Mutational analysis of a nanobody designed against a BlaI/MecI/CopY family regulator

The target is a BlaI/MecI/CopY family transcriptional regulator from Eubacteriales.

Target sequence: MLKKTITPIEKKVMMSIWCTDHPMALAELVQTVNNRYGTDWKPQTISTYLAKLVVKKYLRFERAGRVFLYYPEVTQEEFTIHELKDFFEYYDTFNGEDFLNALQESGKLTPEDLAEIKQFLDSSEK

Starting nanobody sequence, numbered sequentially along the chain: QVQLQESGGGLVQPGGSLRLSCAASGTDIENNLMGWYRQAPGKERELVASIIGEEGIIYAESVEGRFTISRDNVKNTLYLQMNSLKPEDTAMYYCRDDVYESWGQGTQVTVSS

Co-folded model of the target and the binder:
């Protein structure tokens, strides 16, 4: 279970790590984050967010030869579930149609995804 | 400009203790990955301990349980408390700031009867 909230910038760092197929040292992390988000953040800045993510148990680091590599301790899937759970806890009044419309407008759902959601909901009626 | 200055080395008998200090300027070490390394004569420089943030700590297996890395953010100083020293711990000890890839000049630790 995720225990600590991370900031929008920390999310960008984590997203960069999750979307890369190998663990990264600081120098590569700086380049990856800056390339992904069009920023010019310096190594000290990224190191600050890495330190906070290690304290929050989202990351660990290990020595590998002459460098230190950062590994995720929280998967993207675990984080996504946590984010959705927090969203529903924050809003006591929930409108399913508004939720599905927002998801569709996000551009993240295909018409097939939406149909699958409807089928799942219909099958879960009790 | 980042500067790191080690101190606290010396000659000590086996089983003794020393506390190394690394005073930093030109960088705030609070959130940098900082480390202590050592190099014995004829050997490669090796990691002893490293720290990032408040809880991200790694020790070399050979020193775990005997050495403690810490820092004082007000003094911007990194420490290495070395207990139960062995002759194998004899080396030049260096402080490193991984963000700036900077090294100190080193402090000698000699453990001999």

Every structure and outcome described here is a computed prediction, and none is a measurement.

(1) The first design combines S50N and G56S in CDR2 and is predicted to impair binding severely. In the parent sequence, binder Ser50 rests against target Phe68, while Gly56 only grazes target Val54 and Phe61. Both mutations enlarge a small residue, so crowding is plausible, but the variant cannot be placed reliably on the target and neither change can be singled out. Both are discarded.

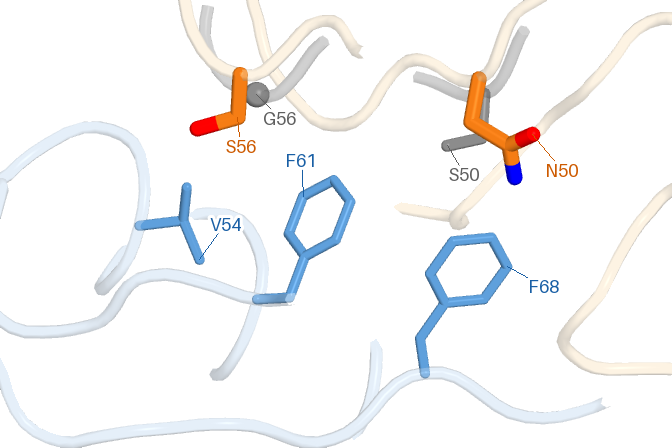
S50N and G56S near target Val54, Phe61 and Phe68, with old side chains in gray, new ones in orange and target residues in blue. Throughout, dashed lines are the polar contacts of just the one model drawn; the text goes by what most predictions agree on, which may be fewer bonds.

(2) With D98H and Y100W in CDR3, predicted affinity falls, and the parent sequence stands. Binder Asp98 makes only marginal contact with target Phe68, as does Tyr100 with target Gln44. The mutations remove a negative charge and enlarge a ring, but the variant's binding mode is uncertain, and such light original contacts do not explain the result.

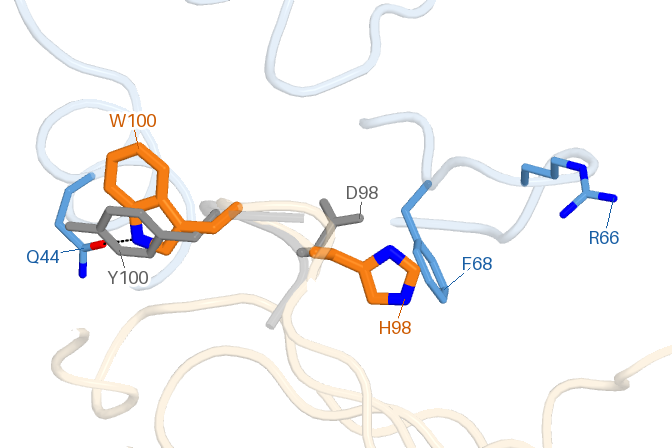
D98H and Y100W with target Gln44, Arg66 and Phe68.

(3) The single CDR3 mutation V99L brings a large predicted loss and is rejected. Binder Val99 nestles against Leu26, Pro43 and Gln44 on the target's helices. Leucine is also hydrophobic, but it is longer and branches farther from the backbone. No dependable complex emerges, which suggests that this site needs valine's compact shape.

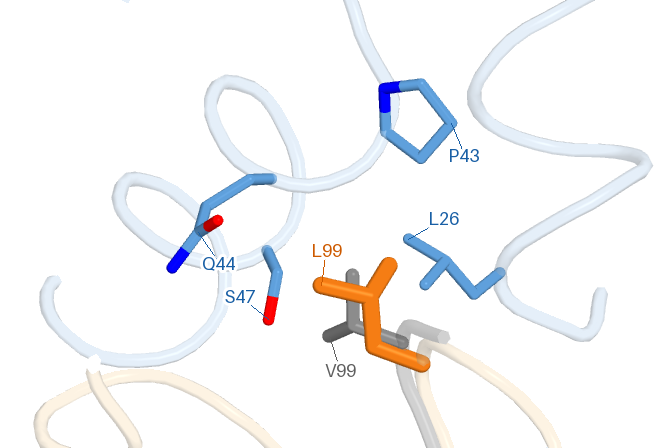
V99L beside target Leu26, Pro43, Gln44 and Ser47.

(4) Pairing G56S with I58L in CDR2 is predicted to be deleterious, so neither is kept. Binder Ile58 lies on the target strand bearing Phe61 and Glu62, with Gly56 at the fringe of the interface. The new contacts cannot be assigned with confidence. Both designs carrying G56S so far fare poorly, perhaps because the loop needs glycine's backbone freedom, though each has a second mutation.

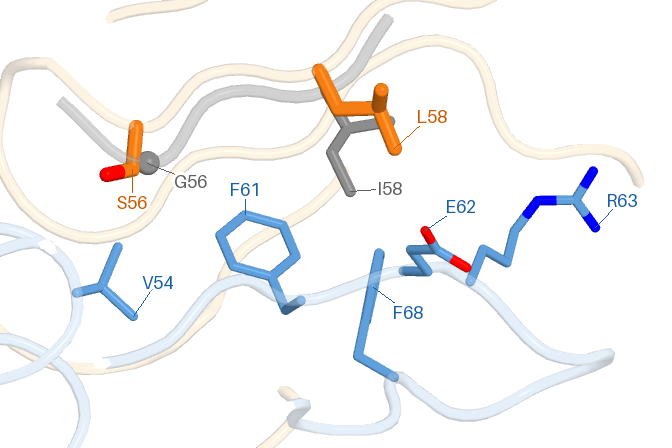
G56S and I58L with target Val54, Phe61, Glu62 and Phe68.

(5) When N32H in CDR1 joins S50Y in CDR2, the modelled interaction gets much weaker, and the pair is dropped. Binder Asn32 originally hydrogen-bonds to target Gln44, and Ser50 sits against target Phe68. Histidine may miss the hydrogen bond, and tyrosine may be too large for the space serine occupies. Without a trustworthy structure, both explanations remain tentative.

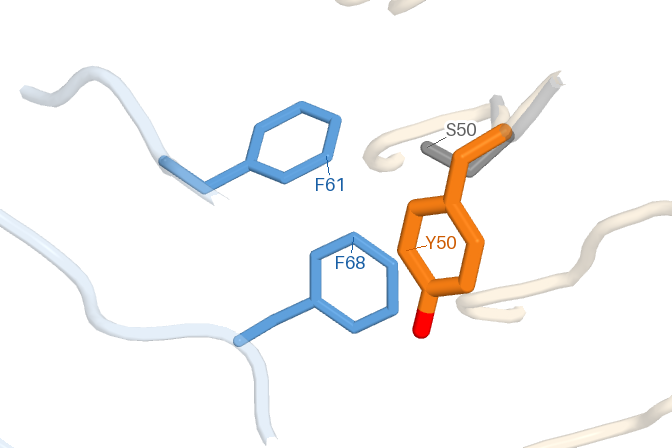
S50Y overlaid on the parent pose, near target Phe61 and Phe68.

(6) I52W in CDR2 is predicted to be strongly deleterious and is not retained. Binder Ile52 occupies a hydrophobic patch where target Ala51 and Val54, on a helix, meet the strand residues Phe61 and Tyr70. The variant finds no convincing placement, probably because a rigid indole ring is too large for this junction.

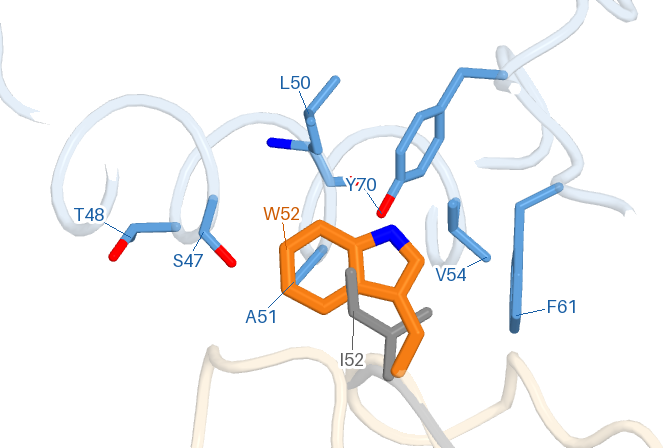
I52W superimposed on the parent pose, among target Ala51, Val54, Phe61 and Tyr70.

(7) N31F in CDR1 is predicted to improve binding, and this design becomes the parent sequence. Binder Phe31 preserves the backbone hydrogen bond to target Ser47 and the contacts with Thr48 and Ala51, and it also reaches Lys52. A backbone bond can survive a change of side chain, and the ring probably covers more of the helix's nonpolar surface than asparagine does. Elsewhere, binder Tyr100 gains a hydrogen bond to target Gln44, while Ile58 loses contact with target Glu62.

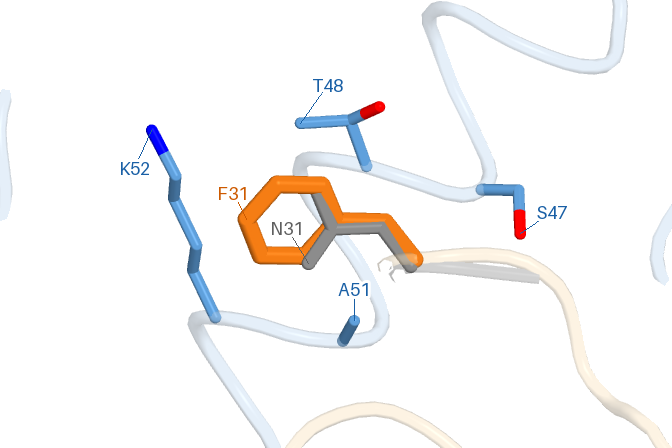
N31F with target Ser47, Thr48, Ala51 and Lys52.

(8) Introducing N32Q and L33S into CDR1 makes predicted affinity fall sharply, and both are set aside. In the parent, binder Asn32 bonds to target Gln44, and Leu33 leans on target Phe61 and Phe68. The variant's orientation is unresolved. Glutamine may carry its amide too far, and serine would cover the two aromatic rings poorly, but their contributions cannot be separated.

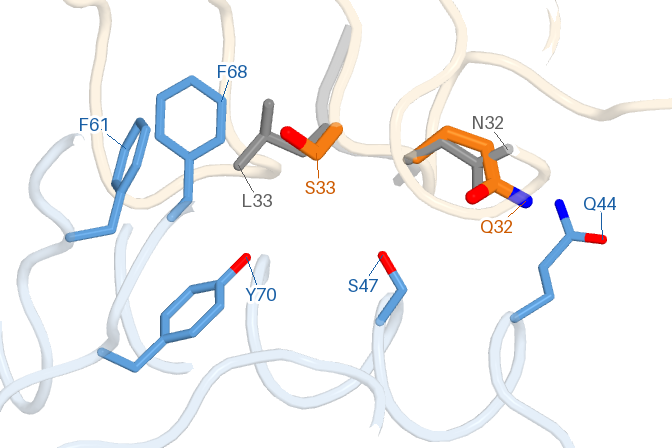
N32Q and L33S placed on the parent pose, with target Gln44, Phe61 and Phe68.

(9) Y100R in CDR3 gives a large predicted loss, leaving the parent sequence unchanged. Binder Tyr100 now hydrogen-bonds to target Gln44. Arginine can also donate hydrogen bonds, yet it yields no well-defined complex. Its flexibility may make it a poor substitute for a rigid ring, or its positive charge may be unwelcome here.

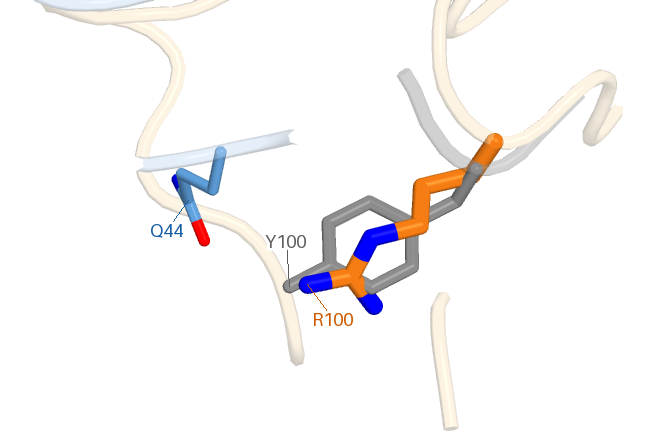
Y100R overlaid on the parent pose, beside target Gln44.

(10) On its own, N32S in CDR1 is predicted to impair binding greatly and is rejected. Serine remains polar, but it is probably too short to reproduce the hydrogen bond from binder Asn32 to target Gln44. Although the new contacts are uncertain, this design isolates position 32 and suggests that losing asparagine could also contribute to the outcomes of designs 5 and 8.

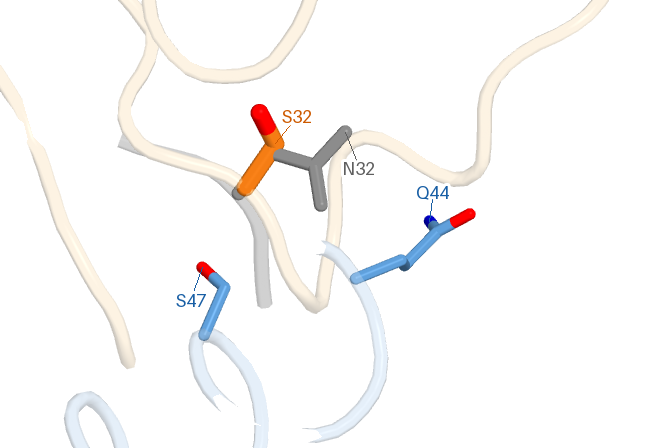
N32S mapped onto the parent pose, with target Gln44 and Ser47.

(11) The CDR2 mutations I52L and I58L produce a predicted gain, and both are carried forward. Binder Leu52 keeps target Ala51, Phe61 and Tyr70 but gives up Val54. Where binder Ile58 meets only target Phe61, Leu58 also reaches Glu62 and Phe68. The altered branching may fit the strand surface better without adding bulk. Neither mutation can take sole credit, although the result makes G56S the likelier liability in design 4.

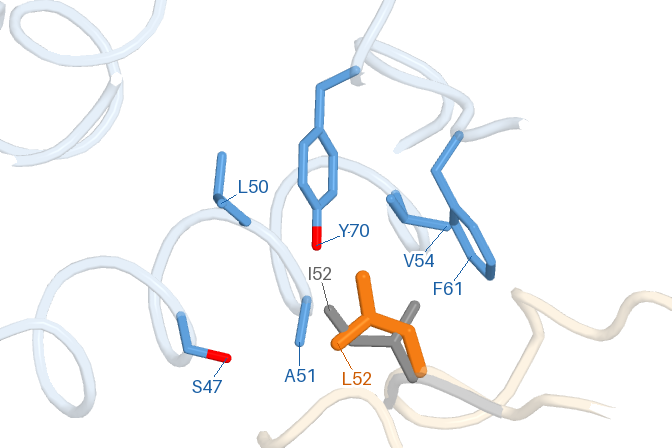
I52L among target Ala51, Val54, Phe61 and Tyr70.

(12) With F31Q and N32Y in CDR1, the modelled interaction becomes far weaker, and the parent sequence is retained. The design removes both the binder ring lying along target Thr48, Ala51 and Lys52 and the amide bonded to target Gln44. No credible binding geometry results. Given design 10, replacing Asn32 might be enough to explain this, so the cost of F31Q is unknown.

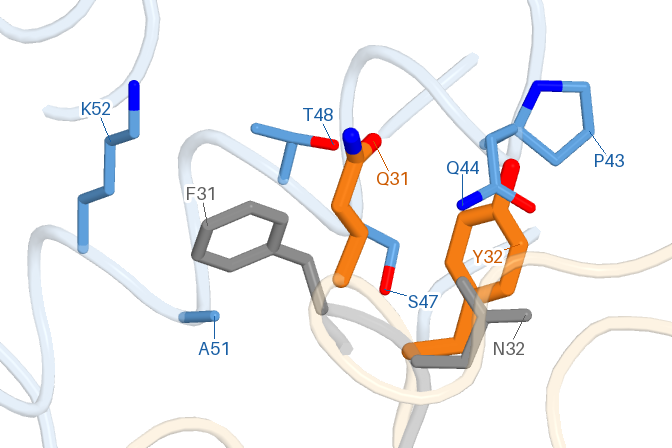
F31Q and N32Y superimposed on the parent pose, with target Gln44, Thr48, Ala51 and Lys52.

(13) The charge reversal E55K in CDR2 is predicted to be roughly neutral and is not adopted. Binder Glu55 forms a salt bridge with Lys57 in a target loop, whereas Lys55 merely brushes target Val55. The bridge therefore appears to contribute little, as is common when water competes for charged groups.

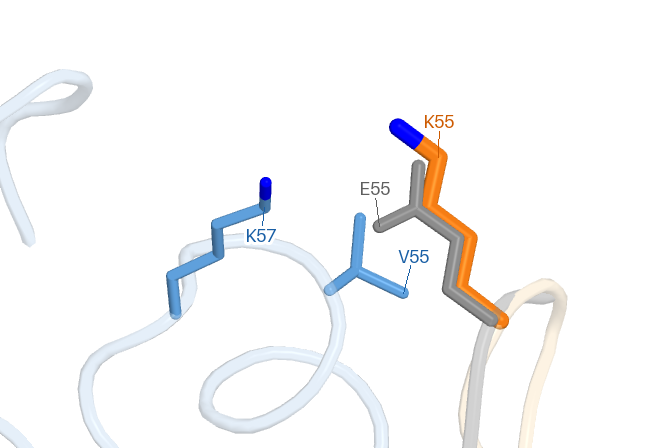
E55K near target Val55 and Lys57.

(14) Combining D28T in CDR1 with I57F in CDR2 makes predicted affinity rise, and both enter the parent sequence. Binder Thr28 retains aspartate's backbone hydrogen bond to target Gln44, and Phe57, like isoleucine, only skims target Phe61. These local contacts do not explain the result. Elsewhere, binder Glu55 settles against target Val55 and Tyr100 against target Gln44, suggesting a small adjustment of the loops that either mutation could cause.

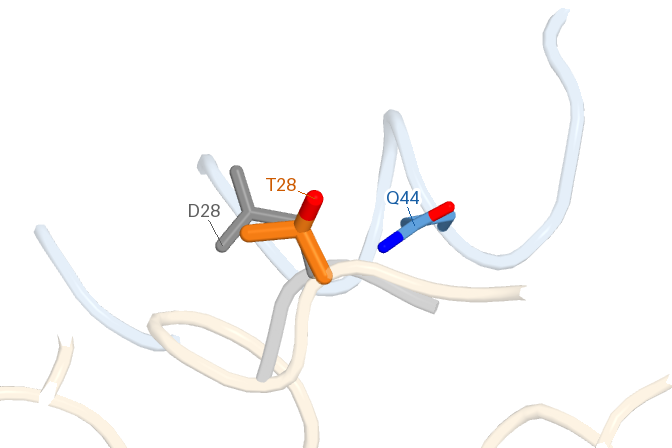
D28T beside target Gln44.

(15) L52F together with G53I in CDR2 is predicted to be highly deleterious, and neither is kept. Binder Leu52 fits against target Ala51, Phe61 and Tyr70, while Gly53 lies just within reach of Ala51. The variant has no reliable docked structure. Enlarging two neighbouring residues probably crowds the helix, in keeping with I52W, but either change could be responsible.

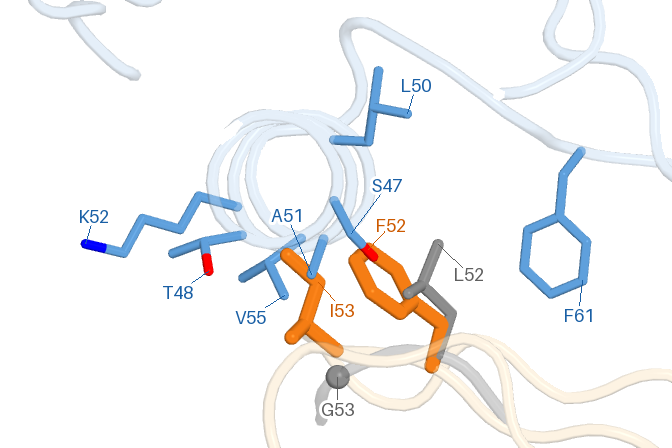
L52F and G53I overlaid on the parent pose, with target Leu50, Ala51, Val55 and Phe61.

(16) G53Y alone causes a large predicted loss and is discarded. In CDR2, the binder's new tyrosine contacts target Ala51 and Val55, and Leu52 reaches target Val54. However, the framework residue Tyr37 loses both its hydrogen bond and its packing with target Arg63, and binder Leu58 parts from target Glu62. Bulk at position 53 seems to shift the nanobody, adding contact with the helix at the expense of the strand.

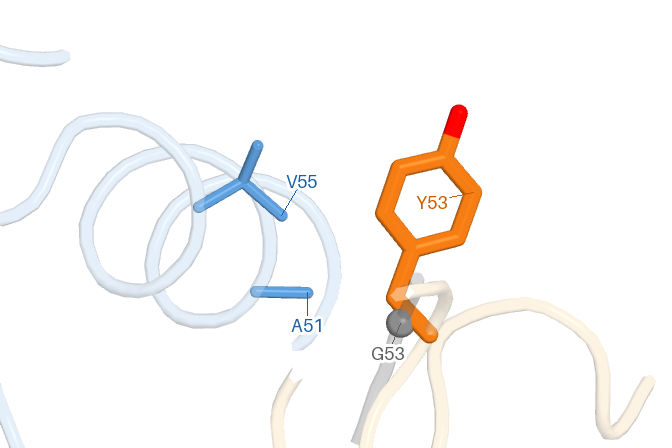
G53Y with target Ala51 and Val55.

The best design overall is design 14, which carries D28T, N31F, I52L, I57F and I58L. Its interface is modelled with confidence, and it is predicted to bind far better than the starting nanobody.

Final sequence: QVQLQESGGGLVQPGGSLRLSCAASGTTIEFNLMGWYRQAPGKERELVASILGEEGFLYAESVEGRFTISRDNVKNTLYLQMNSLKPEDTAMYYCRDDVYESWGQGTQVTVSS

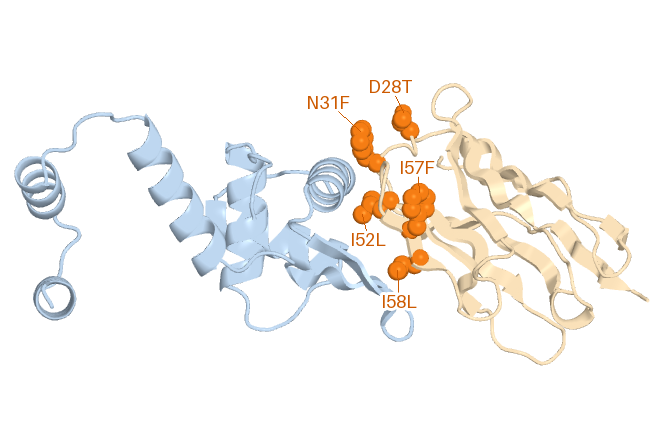
The final complex, with the target in pale blue, the binder in pale orange and side chains that differ from the start as orange spheres.

The predictions favor a binder that holds the target's helices and strands at once. On the helical side, target Gln44 is a polar hub, hydrogen-bonded by binder Thr27, the backbone of Thr28, Asn32 and Tyr100. Single mutations support keeping asparagine at 32, tyrosine at 100 and a compact valine at 99, which meets target Leu26 and Pro43. Phenylalanine at 31, spread along target Thr48, Ala51 and Lys52, provides the only predicted gain traceable to one mutation.

On the strands, the predictions favor medium-sized aliphatic side chains, with binder Leu33, Leu47, Leu52 and Leu58 covering the aromatic surface of target Phe61, Phe68 and Tyr70. Framework Tyr37 bonds to target Arg63, and framework Glu44 pairs with target Arg66, although neither is tested by mutation. The salt bridge from binder Glu55 to target Lys57 appears dispensable.

The changes to avoid, according to the predictions, are replacements of binder Asn32, extra length at 99, arginine at 100 and large rings at 52 or 53. Ser50 and Gly56 also seem best left small, though that evidence comes only from paired mutations. Added contact on the helix is unlikely to help if it loosens the binder's hold on the strands.